# Shaping a minibinder along the edge of a GAF domain

The starting design was a 64-residue minibinder that laid its third strand alongside a strand of its target, a GAF domain-containing protein from Acidimicrobiia. All structures and binding outcomes here come from computed models, not from experiments.

Target: MPADRQTDPDAPLTDPSGPDLAGLSASIDRLTDHAHDWSTQRLLDEGLDLVRDACWADAAALFRVGARRAAAVHARPSVRSRRTRPGGVCAPVPDAVDTGWFPWGLAPLAADRFVLIDDARALPADPDGARTLGELGVRSCLHLPLRQRGRTVGALQVFWSEPRLAWDDDRGRLLRTLGRFLLTCDGRVRT

Starting binder: MIELPDGQIVDLEDLIENEYKAVIYDNDTNEPVQIFIPVTLLDGSIVFVIVDIVDGEKTVRFER

Structure prediction before any mutation:
């Protein structure tokens, strides 16, 4: 098997470190305290930076999910791949992602399911998803659906320049709460 | 053990553990419900081994 690992088979391929859950929860509370005195742009910037950094990621993005496509609302790439991670992703995040780029389309998001791609090279060579992600330098990504009134209306996407094999359930719950807040902030400027 | 479309016999748990994949999780339970694993067949073509998980029971299907 060519995938018998070229690294320690007992070690995860992803870095689980990031702010602890209490620290993340406190940061979310501080952000939401500014719901009415920061601009929507600042709330989106600070909120997505928090998502990215809480995941030790190279980028985070917020999307609105419609019936047939998802459209980017806001994105925050790292200015560099953290100075302690040479070779990380510094590429811009696209303005919109066609969820038809993935074999599963929108179905998991619509069913309130999240998707972790542990290496974008696991996608077929020529559906648009892997090639587009590879052009951005993305190796792994996470799609977290954001639900309002029992249906998915948005998603957080998180991107890494390294493979990621593990996901923290409690962190995911906090990030979904933050994402719903950010969608609400964005909704104020759209109405 | 499962049989691939080209007749190869592979260990499903080995594929899940060792191969790159996409995993779809239920948001409420944080449990995997579906796994997509690309596998190269003997002729060089790629098939997705799709693992559907219902109440802990795995069933396998293939998609090109």

Binder residues Lys21, Val23, Tyr25 and Asn27 made backbone hydrogen bonds with target residues Asp118, Leu116, Phe114 and Asp112, respectively. At one end, the binder rested against the target's Trp104 and the loop around Ala122. At the other, it approached Asp169 and Arg176 on a target helix. Throughout, residues numbered above 100 belong to the target, and all mutations are in the binder.

## The paired strand and its flanking loops

Round 1 tried Tyr20→Pro + Phe48→Tyr. Tyr20 had touched the target's Asp119, and Phe48 had rested against Leu123 and Pro124. Predicted affinity rose, and this design became the parent, the best so far and the base for further mutations. Pro20 now met Ala122, while Tyr48 stayed on Leu123. Proline may have stiffened the approach to the strand, though neither mutation was tested alone.

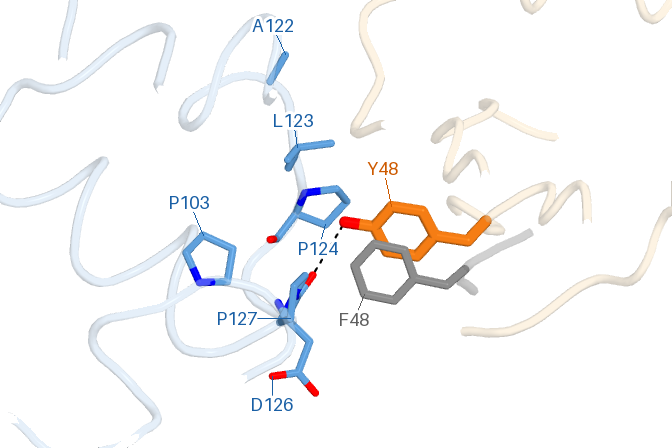
Phe48→Tyr near target Ala122, Leu123 and Pro124, with the old side chain in gray, the new one in orange and target residues in blue. Dashes in these pictures mark polar contacts in a single prediction; the text counts only contacts that most of the models share.

Round 2 combined Glu17→Pro + Lys21→Met + Asn27→Asp. Glu17 had no steady target contact, Lys21 formed a salt bridge with Asp118, and Asn27 hydrogen-bonded to Asp112 and Arg176. Predicted binding was much weaker. Asp27 gained salt bridges to Arg147 and Arg176, but its side chain no longer bonded to Asp112, and Met21 gave up lysine's salt bridge. Both losses may have mattered, as may placing proline in a binder helix.

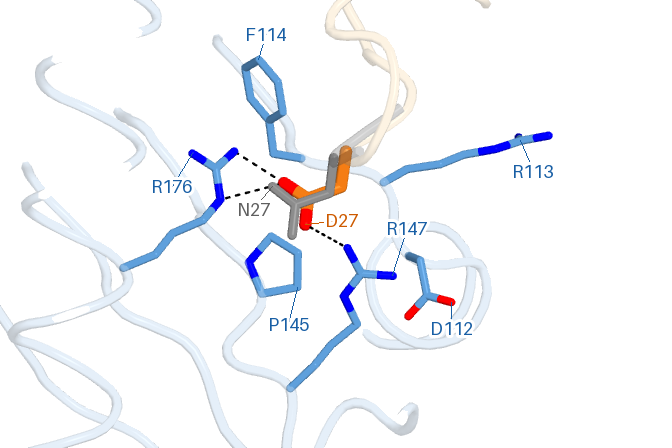
Asn27→Asp among target Asp112, Arg147 and Arg176.

In round 3 came Val23→Ile + Asn30→Asp + Phe36→Lys. Val23 paired with Leu116, Asn30 hydrogen-bonded to Asp169, and Phe36 leaned on Trp104. The design ranked lower. Ile23 kept the pairing and Lys36 still reached Trp104, while Asp30 found a salt bridge to Arg176 but sat beside the negative Asp169. Charge repulsion and the loss of an aromatic partner for tryptophan are plausible costs.

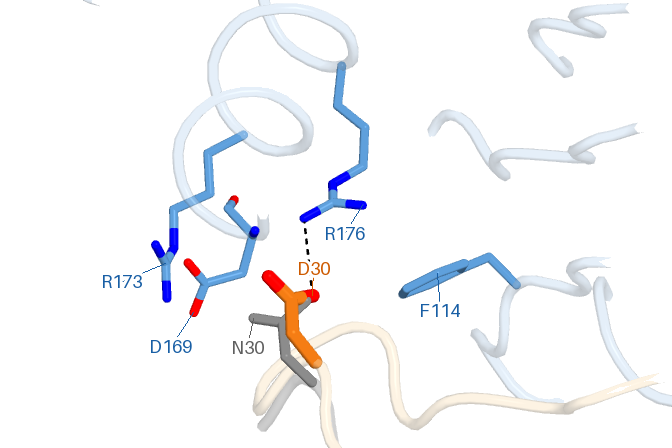
Asn30→Asp beside target Asp169 and Arg176.

Round 4 changed the strand with Ala22→Ile + Val23→Met + Tyr25→Phe. Ala22 touched Trp104, Val23 paired with Leu116, and Tyr25 lay against Phe114. The trio was predicted to stabilize the complex and was carried forward. Met23 and Phe25 kept their predecessors' contacts, while Ile22 reached Ile117 and Ala122 as well as Trp104. Better filling of that hydrophobic patch is the likeliest explanation, although it was not isolated.

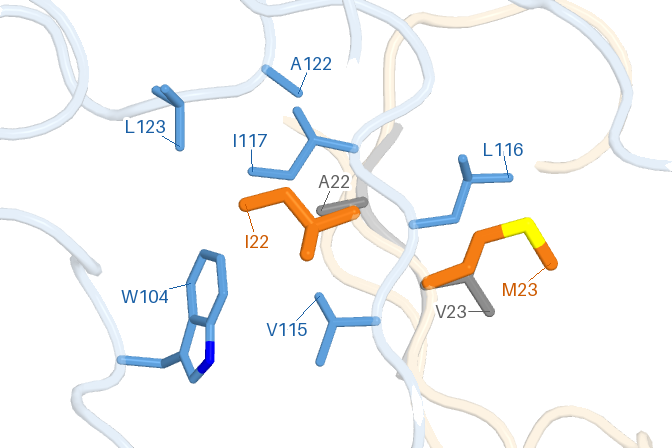
Ala22→Ile and Val23→Met near target Trp104, Leu116, Ile117 and Ala122.

Round 5 tested Glu19→Arg + Ile22→Pro + Asn27→Asp. Glu19 only grazed Asp118, Ile22 occupied the hydrophobic patch, and Asn27 bonded to Asp112 and Arg176. Predicted affinity fell sharply. Arg19 remained peripheral, Pro22 lost Ile117 and Ala122, and Asp27 again exchanged its side-chain hydrogen bonds for salt bridges. Proline fits poorly in strands and may also have displaced Pro20, which lost its target contacts.

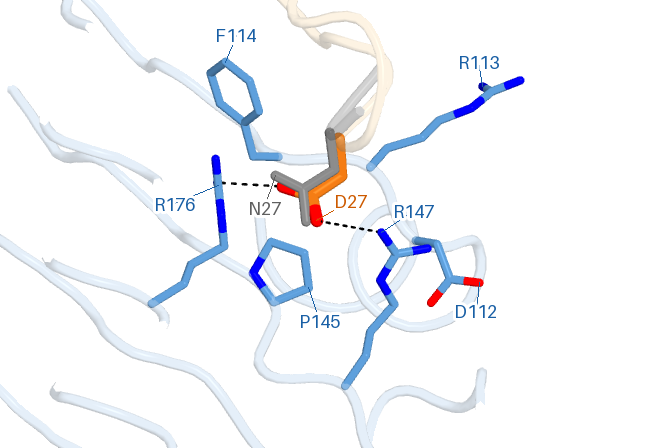
Asn27→Asp with target Asp112, Pro145, Arg147 and Arg176.

Round 6 brought Phe25→Leu + Asn27→Tyr + Asn30→Asp, at positions touching Phe114, the Asp112 and Arg176 pair, and Asp169, respectively. This set was predicted to impair binding severely. Leu25 still met Phe114, Tyr27 reached a hydrogen bond with Arg180, and Asp30 formed a salt bridge with Arg176. These gains perhaps could not offset losing an aromatic ring at 25 and asparagine's side-chain bond to Asp112.

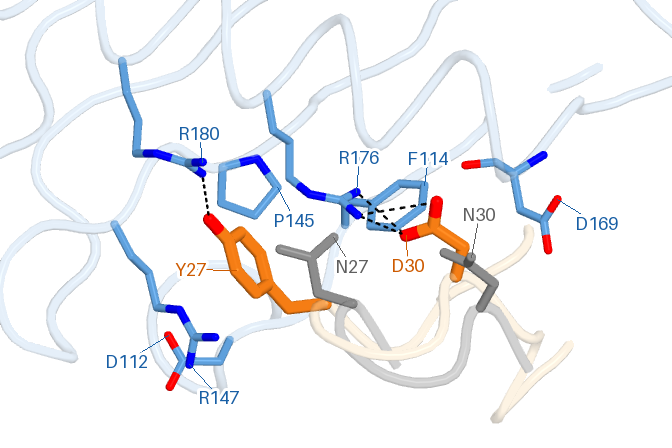
Asn27→Tyr and Asn30→Asp near target Asp112, Asp169, Arg176 and Arg180.

## Around the target's Ala122 and Trp104

Round 7 paired Pro38→Lys + Val54→Glu. Pro38 touched Ala122, whereas Val54 had no lasting target contact. Predicted binding was essentially unchanged, so the parent stayed. Lys38 added hydrogen bonds to the backbone of Arg121 and Leu123. Exposed bonds compete with water and may have been worth little, or Glu54 may have masked a benefit.

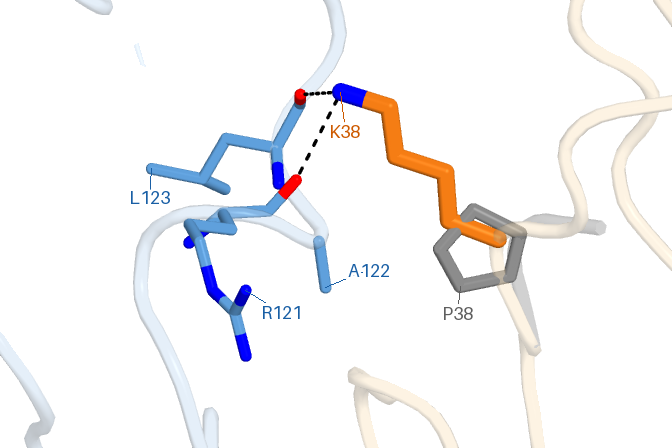
Pro38→Lys beside target Arg121, Ala122 and Leu123.

For round 8, the mutations were Ile22→Ser + Asp28→Ala + Pro38→Ile. Ile22 sat in the hydrophobic patch, Asp28 lay near the like-charged Asp112, and Pro38 met Ala122. The design ranked far lower. Ser22 hydrogen-bonded to the Ala122 backbone, Ala28 made no steady contact, and Ile38 touched Arg121 and Ala122. A small polar residue probably filled the patch poorly, outweighing any relief from charge repulsion.

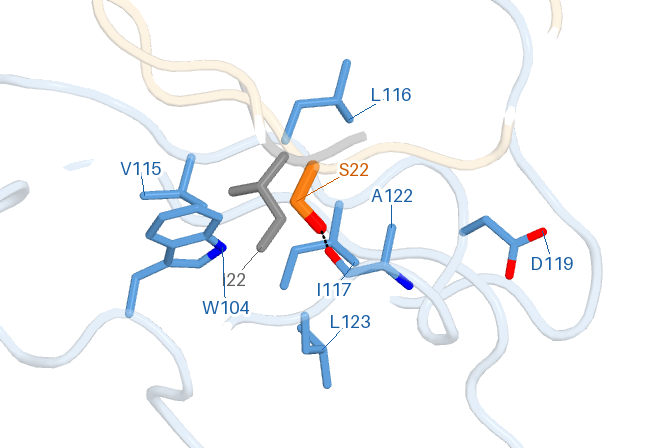
Ile22→Ser among target Trp104, Ile117 and Ala122.

Round 9 introduced Ile24→Trp + Pro38→Ala + Tyr48→Met. Ile24 contacted Pro108 and Arg113, Pro38 touched Ala122, and Tyr48 by now hydrogen-bonded to the Ala122 backbone. Predicted affinity dropped. Trp24 reached Trp104 and Val115 but left Arg113, while Ala38 and Met48 merely brushed the target. A looser hold on the Ala122 loop may explain the result.

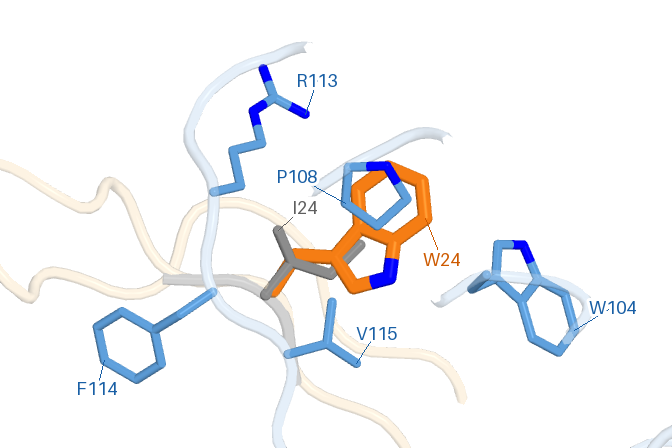
Ile24→Trp near target Trp104, Pro108, Arg113 and Val115.

## The target's Asp169 helix and the strand's ends

Round 10 joined Gln8→Arg + Asn30→Ser + Pro38→Lys. Gln8 had no steady target contact, Asn30 rested against Asp169, and Pro38 against Ala122. Predicted binding was stronger, making this the new parent. Ser30 touched Phe114 and hydrogen-bonded to Asp169 and Arg173, Lys38 repeated its bonds to the target backbone, and Arg8 stayed out of contact. Since lysine had brought no net gain in round 7, serine's compact hydroxyl is the leading candidate, though unproven.

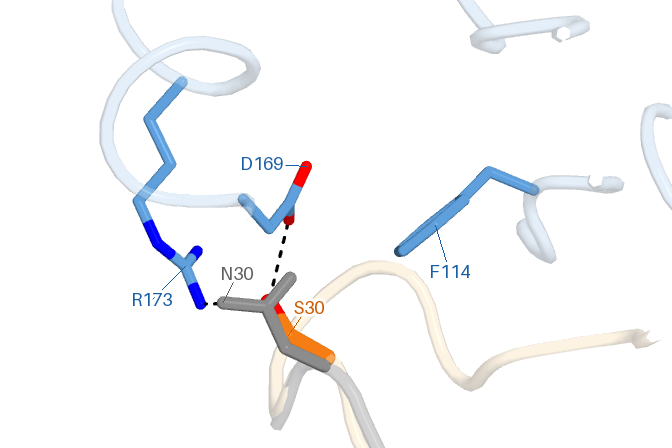
Asn30→Ser with target Phe114, Asp169 and Arg173.

Round 11 made Pro20→Val + Phe25→Val. Pro20 lay against Asp119, Arg121 and Ala122, and Phe25 against Phe114. The pair was predicted to destabilize the complex greatly. Both valines kept the same partners, so those contacts alone do not explain it. Ser30 lost Phe114 and Arg173, however, suggesting that the ring at 25 might support the neighboring loop.

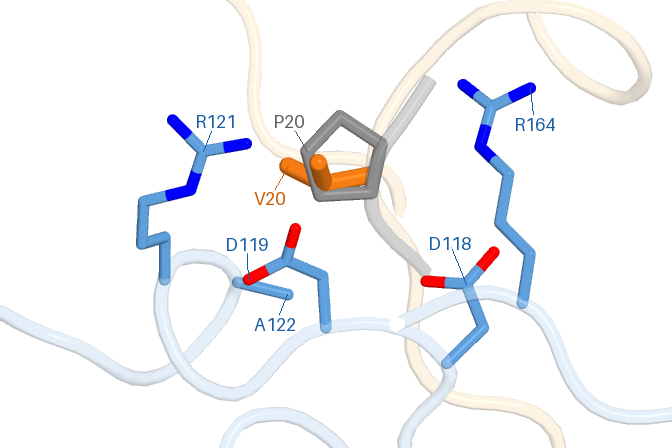
Pro20→Val beside target Asp119, Arg121 and Ala122.

In round 12, Ile22→Ala + Phe25→Tyr + Ser30→Asp altered the residues at the hydrophobic patch, at Phe114, and between Asp169 and Arg173. Predicted affinity fell steeply. Tyr25 preserved its contacts, but Ala22 retained only Ile117, and Asp30 traded serine's hydrogen bonds for a salt bridge to Arg176. An underfilled patch and repulsion from Asp169 probably both contributed.

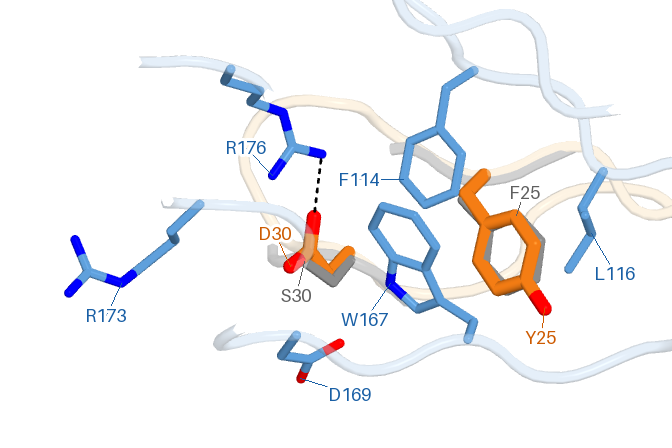
Ser30→Asp and Phe25→Tyr near target Phe114, Asp169, Arg173 and Arg176.

Round 13 tried Asn27→Phe + Tyr48→Phe. Asn27 bonded to Asp112 and Arg176, and Tyr48 to the Ala122 backbone. The result ranked far below the parent. Phe27 lay against Phe114 and the target helix, losing even its backbone pairing with Asp112, while Phe48 touched Pro124. Neither ring can hydrogen-bond as its predecessor did, which likely loosened both ends of the interface.

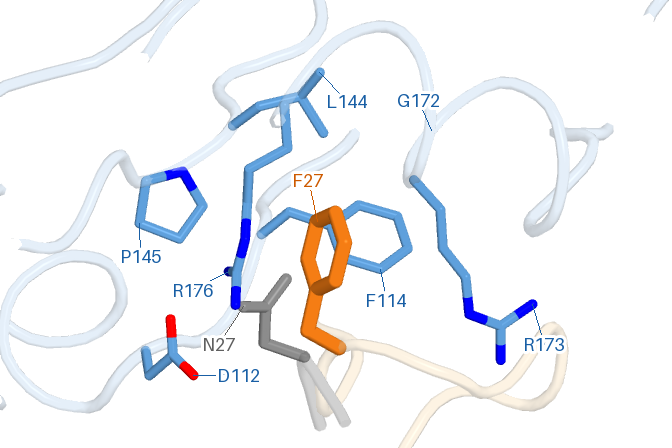
Asn27→Phe among target Asp112, Phe114, Arg173 and Arg176.

Round 14 comprised Ser30→Thr + Val33→Ala + Tyr48→Phe. Ser30 bonded to Asp169 and Arg173, Val33 rested on Arg113, and Tyr48 held the Ala122 backbone. Predicted binding weakened considerably. Thr30 touched Asp169 without serine's hydrogen bonds, Ala33 scarcely reached Arg113, and Phe48 again lacked tyrosine's bond. Threonine's extra methyl may have misaligned its hydroxyl, but any of these losses could matter.

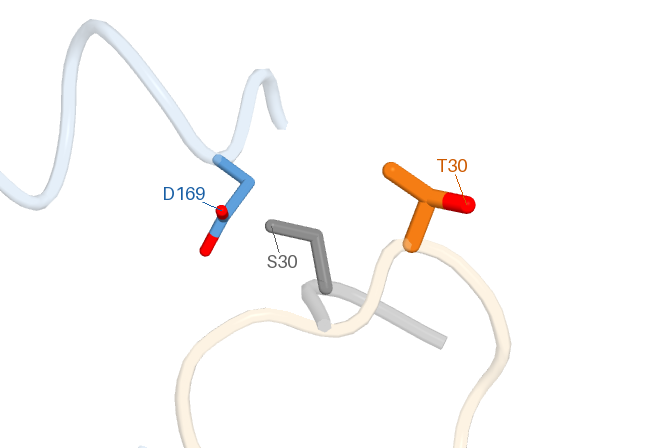
Ser30→Thr beside target Asp169, with the old binder laid onto the new pose.

Round 15 tested Lys21→Ile + Asn27→Glu + Lys38→Arg. Lys21 formed its salt bridge with Asp118, Asn27 bonded to Asp112 and Arg176, and Lys38 to the backbone of Arg121 and Leu123. Together they were predicted to impair binding badly. Ile21 added backbone pairing with Asp119 but lost the salt bridge, and Arg38 lost lysine's hydrogen bonds. Glu27 formed a salt bridge with Arg176 but, like every replacement here, dropped the side-chain bond to Asp112, a likely recurring cost.

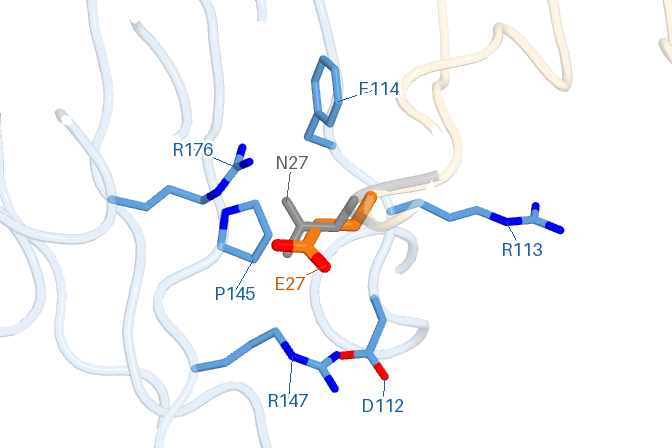
Asn27→Glu near target Asp112, Arg113, Pro145 and Arg176.

## The whole interface

The best design was the one from round 10, which also carried the mutations of rounds 1 and 4. It ranked far above the start, with a confidently predicted interface.

Final binder: MIELPDGRIVDLEDLIENEPKIMIFDNDTSEPVQIFIKVTLLDGSIVYVIVDIVDGEKTVRFER

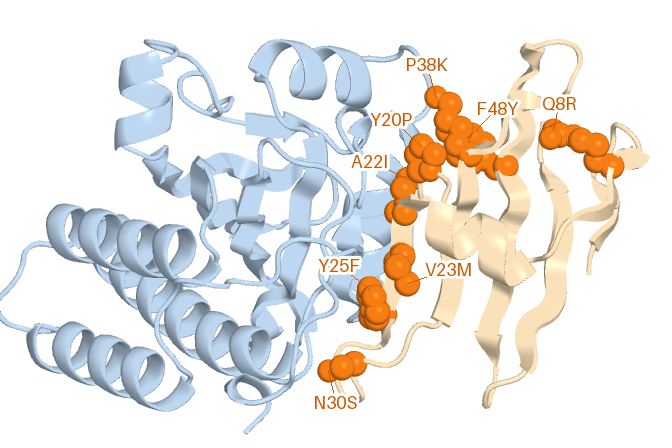
The final complex, with the target in pale blue, the binder in pale orange and side chains that differ from the start as orange spheres.

Because mutations came in groups, preferences at single positions remain inferences. The predictions favor a binder strand paired with the target from Asp112 to Asp118, entered through Pro20. Along it, they favor lysine at 21 for Asp118, a branched hydrophobic residue such as isoleucine at 22 for Trp104, Ile117 and Ala122, and an aromatic ring at 25 for Phe114. Ile24 and Val33 supply nonpolar contact with Arg113.

At the ends, the models prefer neutral hydrogen-bonding side chains: Asn27 for Asp112 and Arg176, Ser30 for Asp169 and Arg173, and Tyr48 for the Ala122 backbone. Lys38 fits, though its benefit is uncertain. The predictions argue against small residues or proline at 22, bulky rings at 27, and losing the hydroxyl at 48. They also disfavor acids at 27 or 30, where salt bridges to the target's arginines came with a target aspartate close by.